# Designing a minibinder for rRNA adenine N(6)-methyltransferase

Our target is rRNA adenine N(6)-methyltransferase.

Here is its sequence: MLQKEVADRIAAPPGSKTYGILSVLVQAFYDVEYLFTVPPEVFNPPPKVNSAVIRCKRNEVTALDCDEKKFKMLVKTAFNQRRKTLRNALKSLTFATAPEEHLLTLRAERLSVADYVQITKCLAD

And here is the minibinder we start from: MSEIRRRFVRMVRRISALGSRADRRRAAREAGAEIMPSEKSGVLIYRPPEAPDEIYILAYAPAQ

Both the structures and the verdicts on whether binding rises, falls or holds steady come from computation, not from measurement.

## 1. D53E

If D53E is introduced, the predicted verdict for binding is essentially no change. In the parent, meaning our best design so far, D53 sits in a binder loop and makes a backbone-to-backbone hydrogen bond with target R58. Glutamate keeps the charge and adds a little length, but the modelled complex is too uncertain to tell us whether that bond survives. We keep the parent.

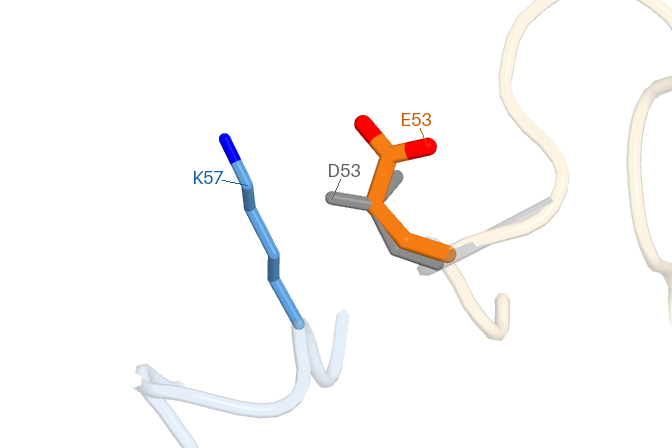
D53E beside target K57, with the old side chain in gray, the new one in orange and the target in blue. Dashes in these pictures mark polar contacts in a single prediction; some don't hold up in repeat predictions, and the text doesn't count them.

## 2. G42E

In the presence of G42E, predicted binding appears unaffected. G42, in the binder's first strand, only grazes target Q3. Glutamate brings bulk and charge where there was no side chain, but without a reliable structure we cannot say where they go. The glycine stays.

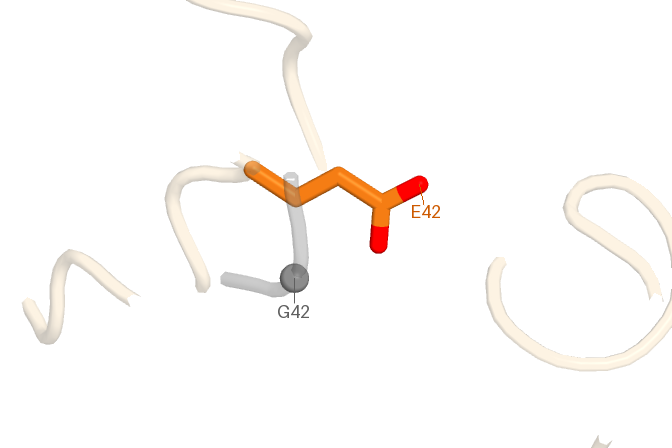
G42E, with no target residue near enough to be drawn.

## 3. R5F

On this prediction, R5F would make binding about the same. R5, in the binder's first helix, lies against target F36, and phenylalanine reaches both F36 and L35. Meanwhile, binder S16 loses its hydrogen bond to the backbone of target N44. Perhaps the gain and the loss cancel. We stay with arginine.

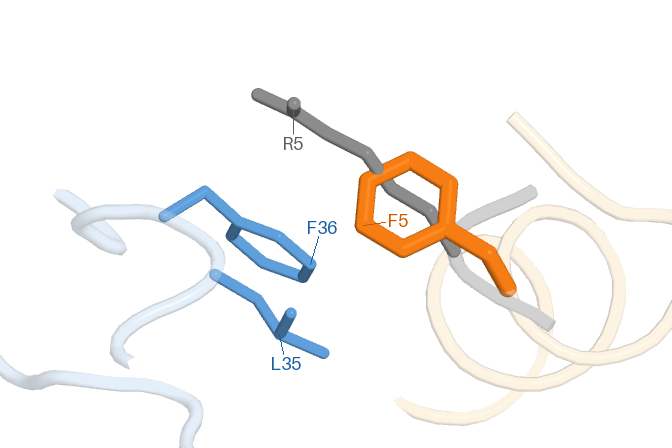
R5F near target L35 and F36, with the old binder laid onto the new pose.

## 4. L58E

L58E appears inconsequential for computed binding. L58 belongs to the binder's second strand and rests against target V53. You might expect a penalty for putting a charge beside that nonpolar side chain, yet none shows up. The variant cannot be placed with confidence, so contacts offer no explanation, and we keep leucine.

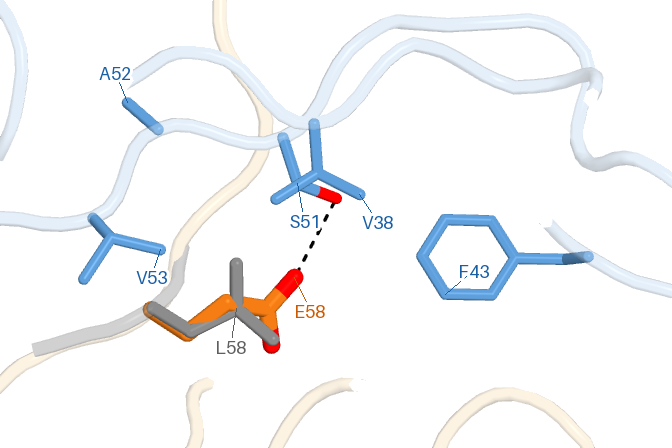
L58E among target V38, F43, S51, A52 and V53.

## 5. D53W

Introduced into the binder, D53W gives a predicted affinity that is conserved. The loop keeps its backbone hydrogen bond with target R58, and the tryptophan adds a contact with target K57. A backbone bond does not call for any particular side chain, which may be why so different a residue is tolerated. The parent stands.

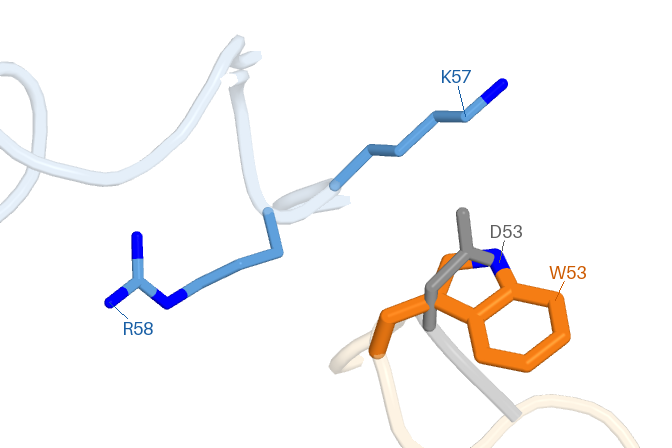
D53W beside target K57 and R58.

## 6. S41V

The modelled grip of the S41V variant neither tightens nor loosens. In this binder loop, serine touches target Q3, whereas valine touches V6 in the same target helix. Pairing valines makes chemical sense, but it seems merely to trade one small contact for another. We leave the serine in place.

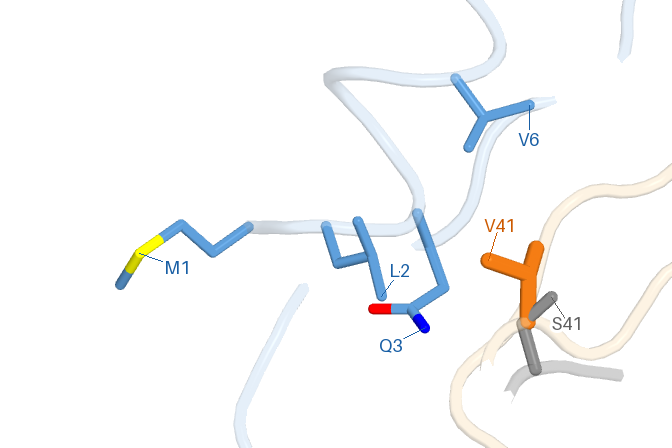
S41V near target M1, L2, Q3 and V6.

## 7. I55N

If we introduce I55N, the computed verdict is no real change. I55, on the binder's second strand, leans on target Y30 and shares a backbone hydrogen bond with target C56. The polar asparagine gives up Y30 but keeps the bond, which suggests that the side-chain contact contributes little. We continue with isoleucine.

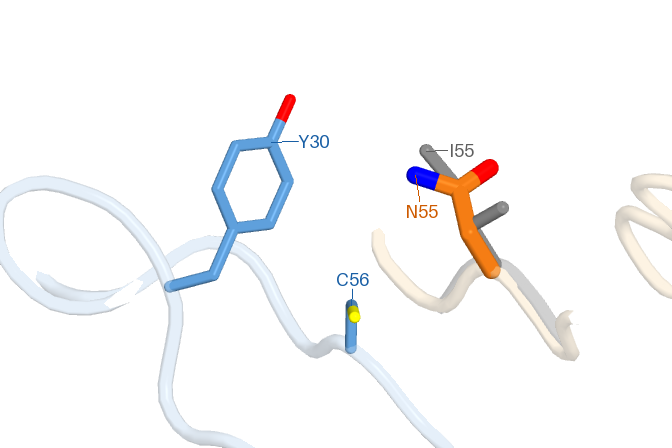
I55N beside target Y30 and C56.

## 8. V12L

With V12L present, binding appears unaffected in the model. V12, in the binder's first helix, meets target V42 and F43, and leucine meets the same residues. Either side chain suits this hydrophobic patch, and the extra carbon finds no new partner. The mutation is not carried forward.

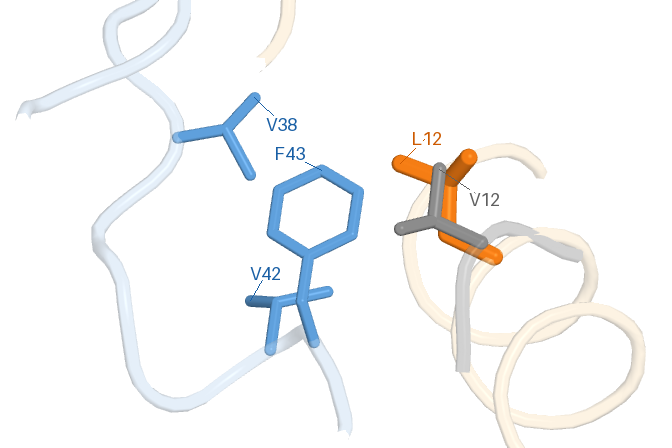
V12L near target V38, V42 and F43.

## 9. I55V

By this prediction, I55V would leave binding much as it is. Valine is a shorter version of isoleucine, with the same branching that favors strands. The structure is too uncertain to show what becomes of the contact with target Y30 or the bond to C56, though the result fits a tolerant position. Our parent is unchanged.

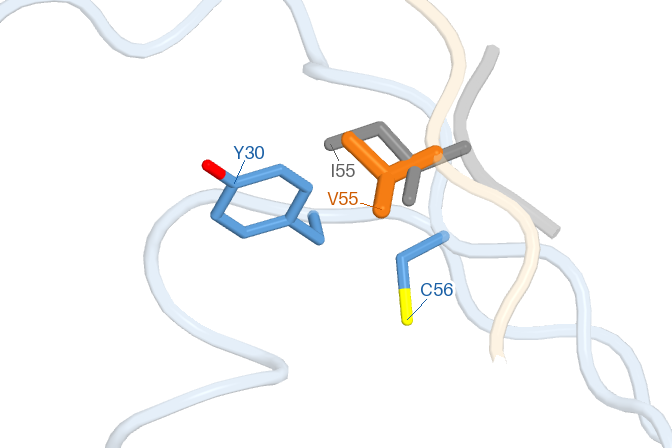
I55V beside target Y30 and C56.

## 10. Y56K

Y56K appears detrimental to predicted binding. From the binder's second strand, Y56 lies against target L35 and R55. Lysine takes away that broad aromatic surface and could put a positive charge next to the arginine. Either might explain the drop, but that is inference, since we have no dependable structure for the variant. We keep tyrosine.

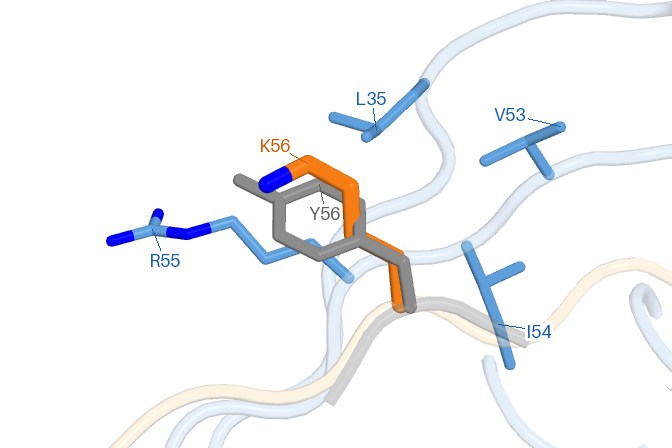
Y56K among target L35, V53, I54 and R55.

## 11. K40L

Placed in the binder, K40L gives a computed affinity that is roughly conserved. The loop residue K40 only brushes target Q3, while leucine settles against target L2. This nonpolar contact lies at the very start of the target chain, and may be too peripheral to matter. Lysine stays.

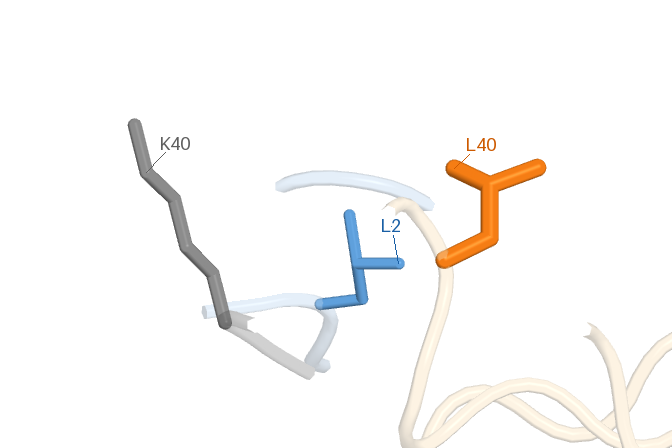
K40L beside target L2, with the old binder laid onto the new pose.

## 12. A59F

The predicted grip of the A59F variant tightens, and by a large margin. A59, on the binder's second strand, touches target Q3 and forms a backbone hydrogen bond with target A52. Phenylalanine keeps both, and also reaches V6, A7 and I10 on the target's helix and I54 on its strand. Binder A61 loses contact with Q3.

Why so large an effect? The likely reason is that alanine leaves a hydrophobic pocket between helix and strand unfilled, and the ring occupies it without breaking the backbone pairing. This design becomes our parent.

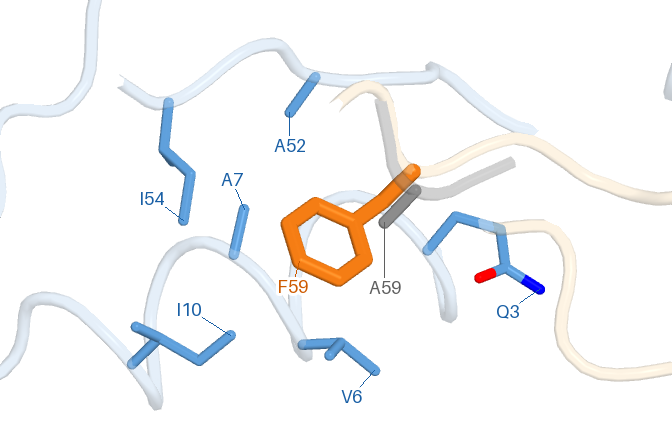
A59F among target Q3, V6, A7, I10, A52 and I54.

## 13. F8Y

If F8Y is added to this parent, the predicted verdict is severe impairment. F8, in the binder's first helix, now contacts target F36 and V53, and tyrosine keeps only V53. Along that helix, V12 and R13 lose target V42, and S16 loses its hydrogen bond to N44. Binder V9, D53 and A63 pick up contacts with target F36, K57 and P45, respectively, which evidently do not compensate.

All we have added is a hydroxyl. It plausibly fits badly against this nonpolar surface and nudges the helix out of position. We keep phenylalanine.

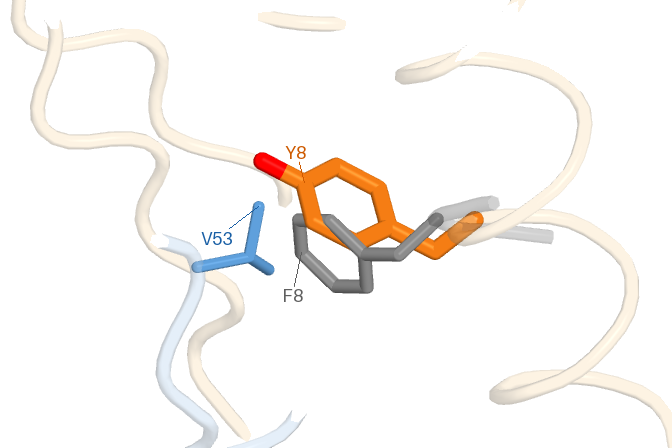
F8Y beside target V53, with the old binder laid onto the new pose.

## 14. D53G

In the presence of D53G, modelled binding appears unaffected. In the current parent, the binder's loop residue D53 forms a salt bridge with target K57. Glycine cannot, and shows a backbone hydrogen bond with target R58 instead. Taken with glutamate and tryptophan, this suggests that the side chain matters little here. We retain the parent.

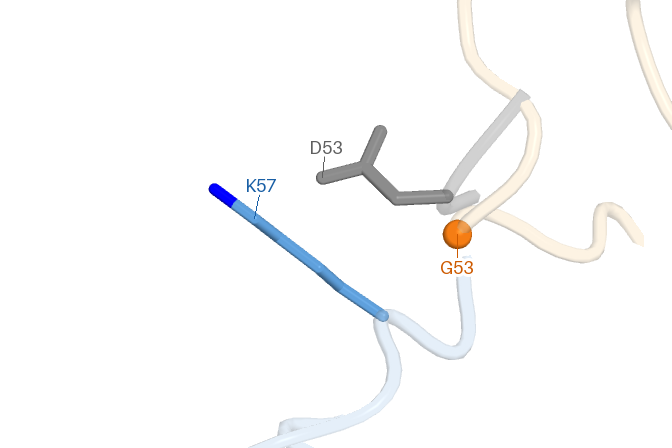
D53G beside target K57.

## 15. S16F

On this prediction, S16F would make binding stronger. S16, in the binder's first helix, touches target F43 and hydrogen-bonds to the backbone of N44. Phenylalanine also meets F43, and bonds to N44 backbone to backbone. Next door, the backbone of binder A17 gains a hydrogen bond to N44.

Further off, binder V9 and D53 gain contacts with target F36 and K57, while binder M1, F8 and V12 lose target L35, F36 and V42, respectively. Aromatic packing against F43 and a better hold on that target loop probably outweigh the losses. We carry S16F forward alongside A59F.

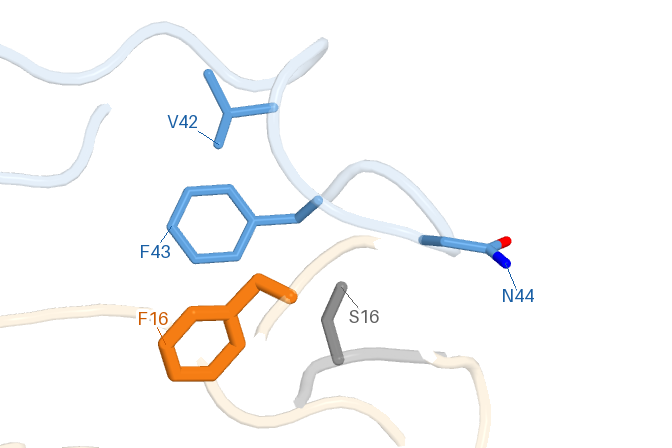
S16F near target V42, F43 and N44.

## 16. L58S

L58S appears highly detrimental to predicted binding. In this parent, L58 reaches from the binder's second strand to target F43 and V53, whereas the small, polar serine hardly reaches A52 and V53. Binder S41 gains a hydrogen bond to target Q3, and binder A61 trades target P47 for Q3.

Lost hydrophobic packing is the tempting explanation, but remember that glutamate was tolerated here. That was in the starting design, where L58 lay against V53 alone, so leucine may matter more once F16 and F59 are present. The uncertain glutamate structure leaves this unsettled. We keep leucine.

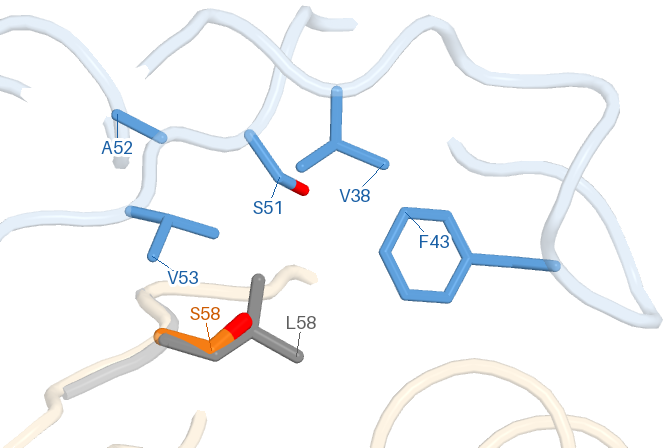
L58S among target V38, F43, S51, A52 and V53.

## What this target wants from a binder

The best design overall carries A59F and S16F. It is predicted to bind far better than the start, and its interface is modelled with confidence.

Here is its sequence: MSEIRRRFVRMVRRIFALGSRADRRRAAREAGAEIMPSEKSGVLIYRPPEAPDEIYILFYAPAQ

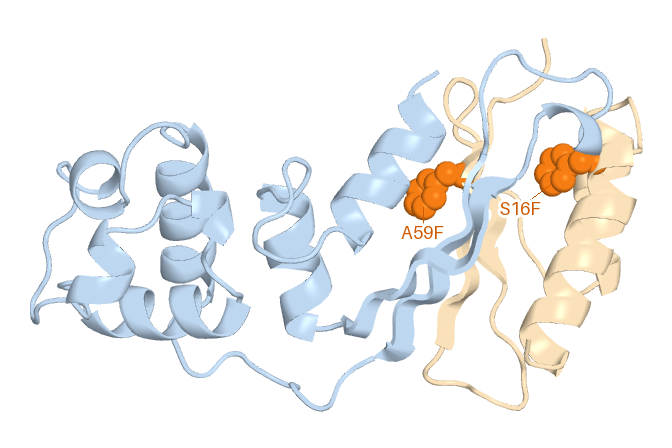
The whole final complex, with the target in pale blue, the binder in pale orange and the side chains changed by S16F and A59F as orange spheres.

So what do the predictions favor? First, a binder strand that pairs with the target's own, with backbone hydrogen bonds from binder positions 53, 55, 57 and 59 to target R58, C56, I54 and A52. Along that strand they favor a large hydrophobic ring at 59, reaching target V6, A7, I10 and I54. They also favor leucine at 58, against target F43 and V53, and tyrosine at 56, against L35 and R55.

Second, they favor a binder helix that covers the neighboring nonpolar surface, with phenylalanine at 8 against target V53 and at 16 against F43, and with backbone hydrogen bonds from 16 and 17 to target N44.

What we should avoid, on these predictions, is an added hydroxyl at binder position 8, lysine at 56 and, with F16 and F59 in place, serine at 58. The mutations tried at binder positions 5, 12, 40, 41, 42, 53 and 55 make little difference, even when they add a contact. The predicted gains come from aromatic side chains on hydrophobic target surface, right beside the hydrogen bonds that align the binder.